Mutating a nanobody against a tyrosine-type recombinase/integrase

The target was a tyrosine-type recombinase/integrase from Pseudomonadota, possibly a single domain of it: MPEAHYAAITDPKQVAELLRAIYVYTGHPYATAALKLAPMLFQRPGELRSMKWVEIDWDKAEWNIPARKMKMKRDHLVPLSTQALELLRGIQAISGHTKYVFPSVRTDARCMSDNTINVALRSMGYPKEVMTGHGFRAMARTIMDEVLDERIDLIEHQLAHAVKDPNGRAYNRTAHLPARRNMMQRWSDYLGTLRAGAEVIHLHGKAK

The starting binder was a nanobody, numbered sequentially along its chain rather than by an antibody scheme: EVQLVESGGGLVQAGGSLRLSCVASGIDISGRAMAWYRQPPGNERDWVATIRNEFTYYADSVKGRFTVSRDNAKNTLYLQMNSLEPEDTATYYCWDFQTQIWGQGTLVTVSS

Modelled complex:
Amino acid sequence: MPEAHYAAITDPKQVAELLRAIYVYTGHPYATAALKLAPMLFQRPGELRSMKWVEIDWDKAEWNIPARKMKMKRDHLVPLSTQALELLRGIQAISGHTKYVFPSVRTDARCMSDNTINVALRSMGYPKEVMTGHGFRAMARTIMDEVLDERIDLIEHQLAHAVKDPNGRAYNRTAHLPARRNMMQRWSDYLGTLRAGAEVIHLHGKAK
Amino acid sequence: EVQLVESGGGLVQAGGSLRLSCVASGIDISGRAMAWYRQPPGNERDWVATIRNEFTYYADSVKGRFTVSRDNAKNTLYLQMNSLEPEDTATYYCWDFQTQIWGQGTLVTVSS
């Protein structure tokens, strides 16, 4: 069970604390931006750290991850919330001239190292047994399902898990895209509310 | 200069209790992310417990038996260890995540 082995914080109160720690983190701007985007986008760390500017469609607010980067070997669309776009535009002033959104601090010929997010989490006081860069996937999966009552098929689609409709049709990267955009926006809004410490009221009747 | 000094270790019978202390100097521990680790004889250091602000986290092997806490006025981190088992025998270290400083350790031996 390789994916079940990654430590993750999934309790909303503990997530709120982690988000506050992320937003006061004073590391390199590339690491800071990646840490803020990781919970919002919840892609695998290898996918996030290797993000390229050419993969971002600003007009559609989408990140198109090419098949060669994906475990499932298919292109994957990640809808970008308004908060994610704002973060990307902010870091664009620093790395927009390079191929990578998050270049290595030593050279722009390579992306950020695979340890950068985990090292930052450790420095904030989150040991590997508590939280990891992969852990944002389990965090999102658990909270969107159990707290926000989002549709399971949309969540699994955004995790790039193999999801078949009742007729067994193959993965379709654009399936349910308007619903996925709305879900990703609600997710970013919820994270912001948690970080601010506000009580969450679910207007769609999804709260208990 | 940052220093962490552990104390409170010793020999205790299985089922017993001990409280470890870690007195800090050169830093203010209030709200700070700090941890206890332990190194059993002949093994690597294992994470035991972490405190950050009011949030605490525990390794599965100690959950329900150990409690991490601090006294800001004394600038001291504590580990209360209850229901000790021989497997808890180790040198216990205090750790500060920000400065990456270890204490010198305090030995806990749990006899059967």

The site joined a target helix carrying Lys13, Gln14 and Glu17 with a second helix ending at Met124 and the following loop, Gly125 to Val130. The nanobody's CDR2 spanned both parts, while its framework Trp47 and CDR3 Phe97 lay against the loop. None of these binders was made or tested, so all structures and binding effects are predictions.

Round 1 made A33P+F97Y+T99S. Ala33 in CDR1 had grazed target Met124 and Gly125, Phe97 had rested on target Gly125 and Pro127, and Thr99 in CDR3 had no lasting contact. The variant ranked higher and became the current lead. Pro33 now sat against Met124 and Gly125, Tyr97 kept only Gly125, Ser99 stayed free, and binder Tyr57 gained contact with target Tyr126. The proline ring may have filled space that alanine left open, but no single mutation can be credited.

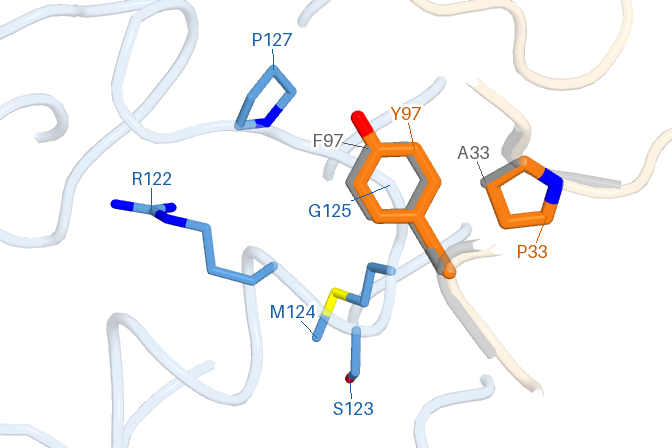
F97Y and A33P near target Met124, Gly125 and Pro127, with old side chains gray, new ones orange and target residues blue. These views use one predicted model apiece and draw its polar contacts as dashes; the text follows the consensus of the predictions, so the two can differ.

Round 2 tried R52K in CDR2. Arg52 had formed a salt bridge with target Glu17, hydrogen-bonded to the backbone of target Met124 and leaned on target Tyr126. The predicted effect was strongly negative, and the variant could not be placed reliably. Since lysine kept the charge, arginine's reach and flat, branched guanidinium were probably needed to engage both helices at once.

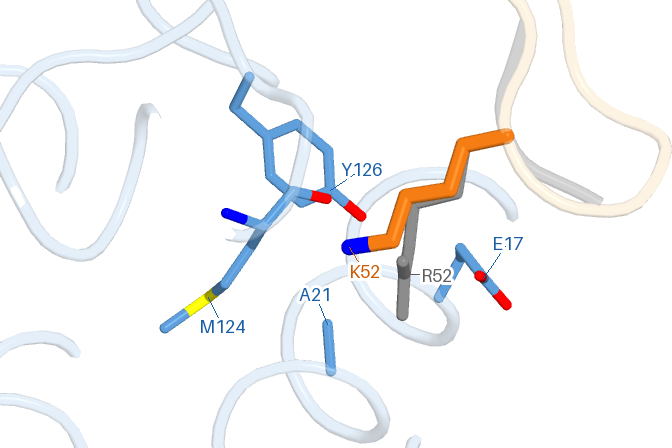
R52K overlaid on the earlier pose, with target Glu17, Met124 and Tyr126.

Round 3 introduced S30A+N53S. Ser30 in CDR1 had no steady partner, while Asn53 in CDR2 had hydrogen-bonded to target Glu17. This design was expected to be a stronger binder and became the current lead. Ala30 remained off the interface and Ser53 only brushed Glu17, so the contacts did not explain the gain.

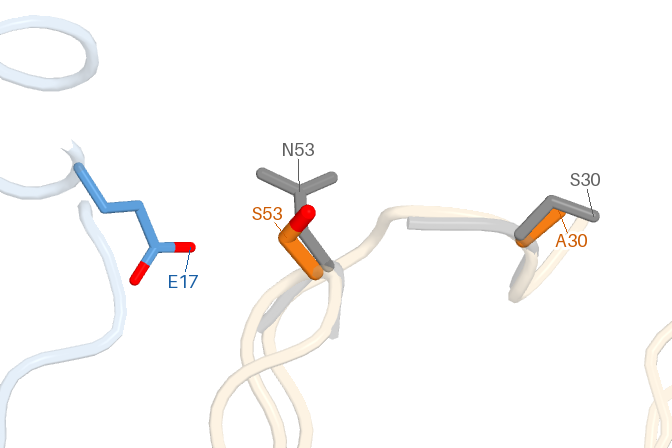
N53S and S30A, with target Glu17.

Round 4 changed CDR2 with R52Y+F55L+Y57P. Arg52 had linked the target helices, Phe55 had covered target Lys13, Gln14 and Glu17, and Tyr57 had touched target Gln14 and Val130. The variant ranked far lower, with no dependable binding mode. Losing the charge, trimming two aromatics or constraining the backbone with proline could each have contributed.

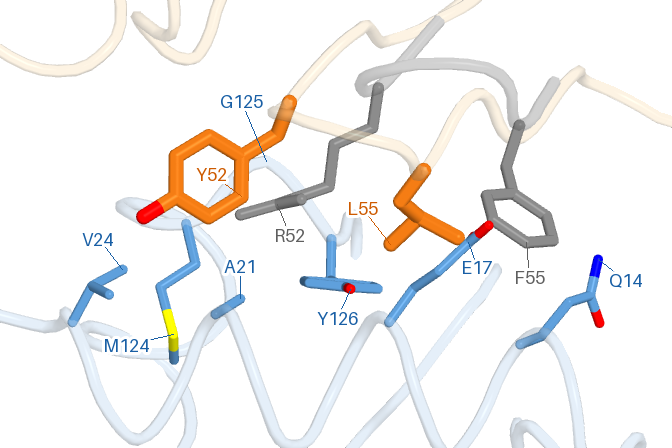
R52Y and F55L near target Gln14, Glu17, Met124 and Tyr126.

Round 5 combined S53G+F55W+Y97M. Ser53 had skimmed target Glu17, Phe55 had lain along the same helix, and Tyr97 had covered target Gly125. A much weaker binder was predicted, and its position on the target was uncertain. A looser CDR2, an oversized indole and the missing ring at 97 were all possible causes.

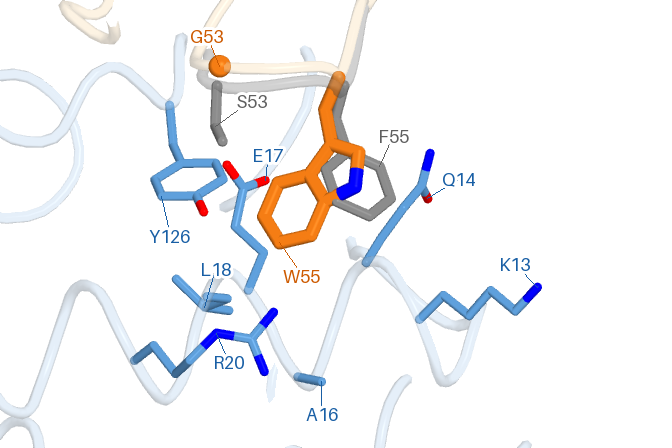
F55W and S53G overlaid on the earlier pose, with target Lys13, Gln14 and Glu17.

Round 6 made R52E+Q98H. Arg52 had paired with target Glu17, and Gln98 in CDR3 had just reached target Ser123. The predicted effect was large and negative. No convincing complex emerged, plausibly because Glu52 would bring a negative charge up to Glu17. The histidine's share was unknown.

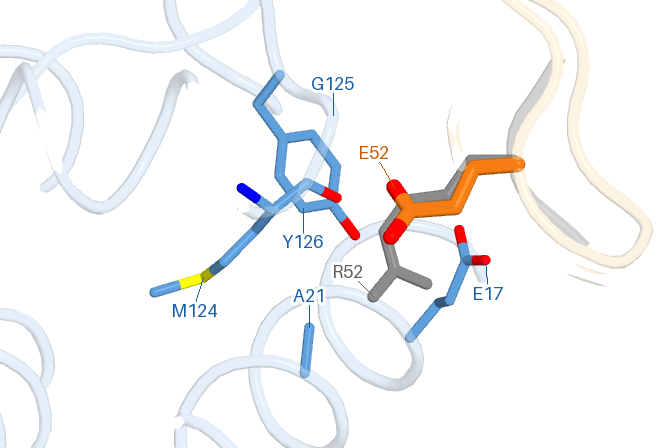
R52E overlaid on the earlier pose, with target Glu17, Met124 and Tyr126.

Round 7 tried Y97H, exchanging the ring that lay on target Gly125. It ranked far below the current lead. His97 still touched Gly125, so the contacts offered no explanation. Glycine leaves the backbone exposed, and a smaller, more polar ring may have covered that surface less well.

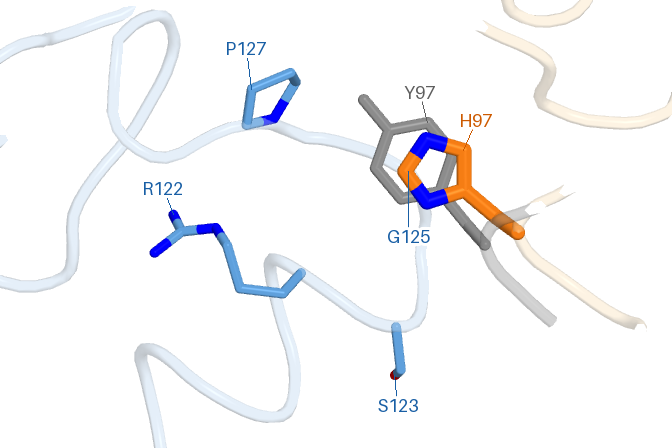
Y97H beside target Arg122, Ser123, Gly125 and Pro127.

Round 8 introduced P33V+F55L+Y97T. Pro33 had sat on target Met124 and Gly125, Phe55 on target Lys13, Gln14 and Glu17, and Tyr97 on Gly125. The variant ranked lower. Val33 scarcely reached its partners and Leu55 lost Lys13, although Thr97 touched both Met124 and Gly125. Binder Arg52 also lost its salt bridge, suggesting that the altered packing had disturbed a residue that was not mutated.

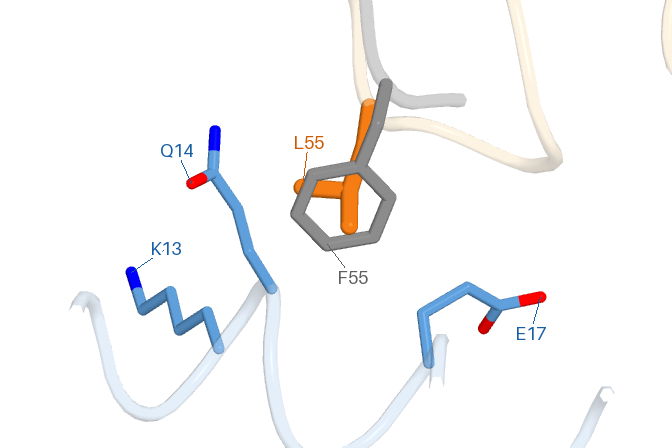
F55L beside target Lys13, Gln14 and Glu17.

Round 9 made P33M+F55L+Y97T, again replacing Phe55 on the target's Glu17 helix and the two rings on target Gly125. This was expected to be a much weaker binder than the current lead, and it found no reliable orientation. Only position 33 differed from round 8, so methionine accounted for the further drop, perhaps by being too long for the space.

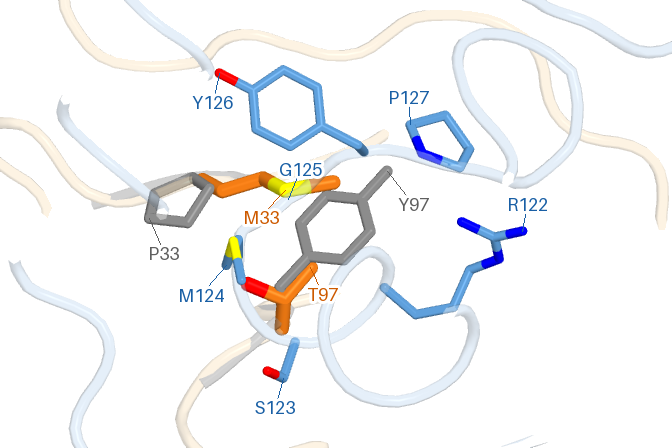
P33M and Y97T overlaid on the earlier pose, with target Met124, Gly125 and Pro127.

Round 10 combined R52L+S53Y+Y97H. Arg52 had bonded to target Glu17 and Met124, Ser53 had grazed Glu17, and Tyr97 had rested on target Gly125. The design ranked far lower. Leu52 touched target Glu17, Gly125 and Tyr126 without polar bonds, Tyr53 hardly met Glu17, and binder Pro33 lost Gly125. His97 gained hydrogen bonds to the backbone of target Arg122 and Ser123, which apparently could not offset the losses.

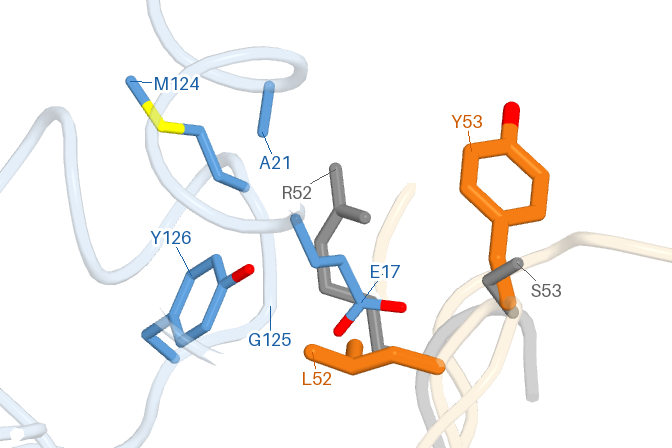
R52L and S53Y near target Glu17, Gly125 and Tyr126.

Round 11 tried P33V+Y97R, where Pro33 had contacted target Met124 and shared target Gly125 with Tyr97. The predicted effect was strongly negative, with no trustworthy placement. Val33 had appeared in the milder loss of round 8, so suspicion fell on the long, charged Arg97 near target Arg122, though it was not isolated.

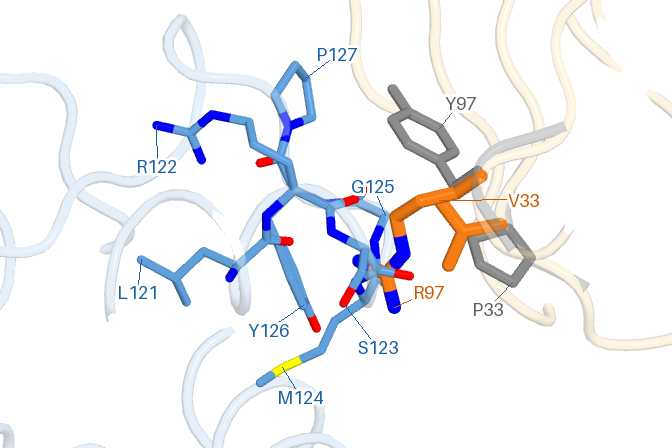
Y97R and P33V overlaid on the earlier pose, with target Arg122, Met124 and Gly125.

Round 12 made R52D+Y57I. Arg52 had tied target Glu17 to Met124, and Tyr57 had spanned target Gln14 and Val130. Much weaker binding was predicted, and the complex was poorly defined. Aspartate was probably both too short for the bridge and repelled by Glu17, while isoleucine may have covered less surface than the ring.

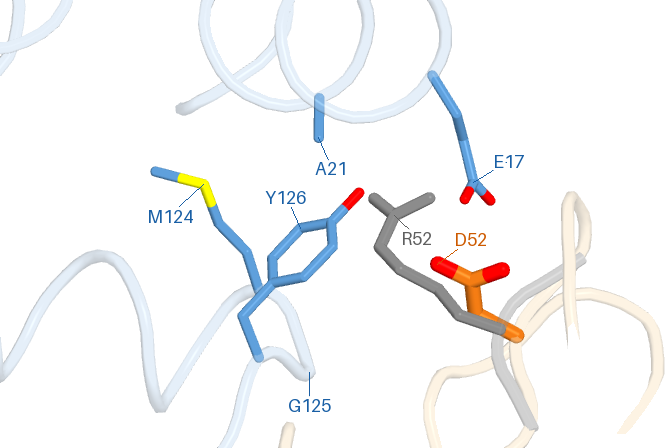
R52D overlaid on the earlier pose, with target Glu17, Met124 and Tyr126.

Round 13 tried S53N, restoring the starting residue where serine had lightly touched target Glu17. The variant ranked lower, even though Asn53 regained its hydrogen bond to Glu17. This suggested that serine had contributed in round 3. The amide's bond may not have repaid the cost of shedding water and fixing a longer side chain.

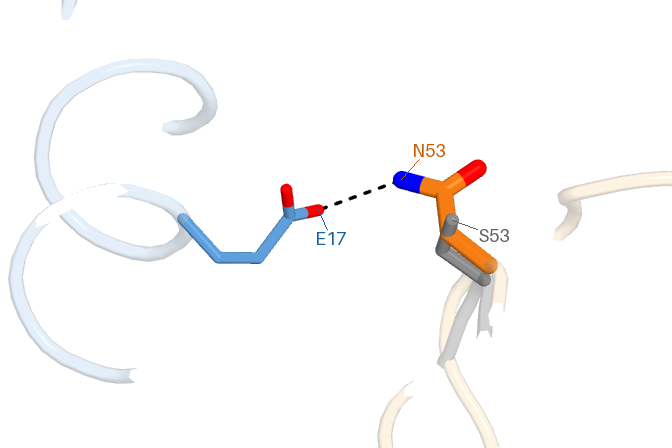
S53N beside target Glu17.

Round 14 combined R52M+Y57W+Q98R. Arg52 had engaged target Glu17, Met124 and Tyr126, Tyr57 had met target Gln14 and Val130, and Gln98 had brushed target Ser123. The design ranked far lower and had no well-defined pose. Methionine could not reproduce arginine's polar bonds, a likely cause, although the other mutations may have added to it.

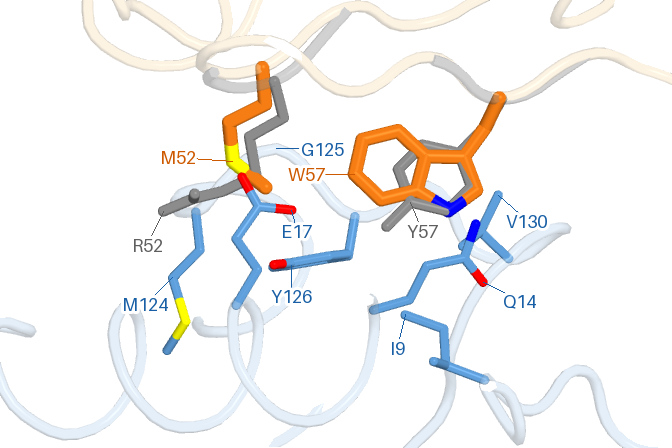
Y57W and R52M overlaid on the earlier pose, with target Gln14, Glu17, Tyr126 and Val130.

Round 15 made T50V in CDR2, where Thr50 had rested against target Pro127. The predicted effect was positive, and the variant became the current lead. Val50 kept the same contact. Swapping a hydroxyl for a methyl preserved the branched shape and probably gave the nonpolar proline ring a better-matched neighbor.

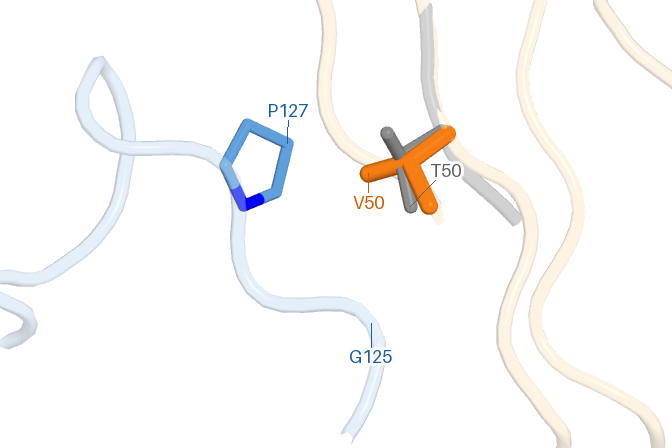
T50V beside target Gly125 and Pro127.

The best design overall carried S30A+A33P+T50V+N53S+F97Y+T99S and ranked far above the start, with a confidently predicted interface: EVQLVESGGGLVQAGGSLRLSCVASGIDIAGRPMAWYRQPPGNERDWVAVIRSEFTYYADSVKGRFTVSRDNAKNTLYLQMNSLEPEDTATYYCWDYQSQIWGQGTLVTVSS

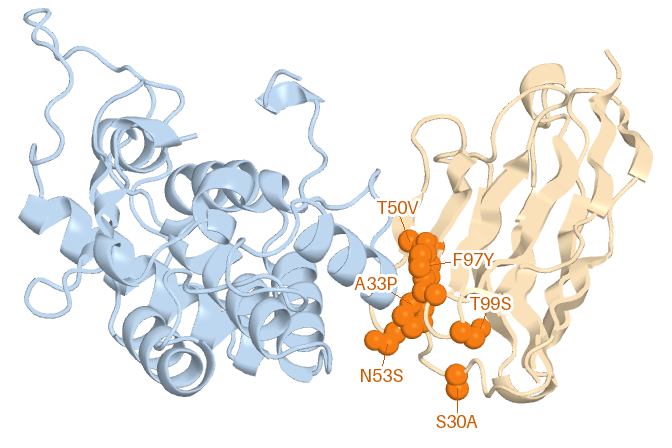
The whole final complex, with the target pale blue, the binder pale orange and side chains that differ from the start as orange spheres.

Against this target, the predictions favored a binder with Arg52 bridging target Glu17 and the Met124 backbone while lying against Tyr126. Every variant lacking it ranked far lower, even with lysine. Next door, the small Ser53 was preferred to asparagine. In the final model, both Ser53 and the backbone of binder Glu54 hydrogen-bonded to Glu17, and Glu54 formed a salt bridge with target Arg20 despite lying near Glu17's like charge.

Around that polar center, the predictions favored a compact Pro33 on target Met124 and Gly125, a nonpolar Val50 on target Pro127, and the aromatic Tyr97 over Gly125. Binder Phe55 covered the Glu17 helix and binder Tyr57 reached from it to the loop, but both were changed only alongside other mutations, so the case for those rings was less direct. Binder Trp47, on target Pro127, Glu129 and Val130, was never varied. The predictions argued against replacing Arg52, putting methionine at 33 or histidine at 97, and assuming that an extra hydrogen bond must help.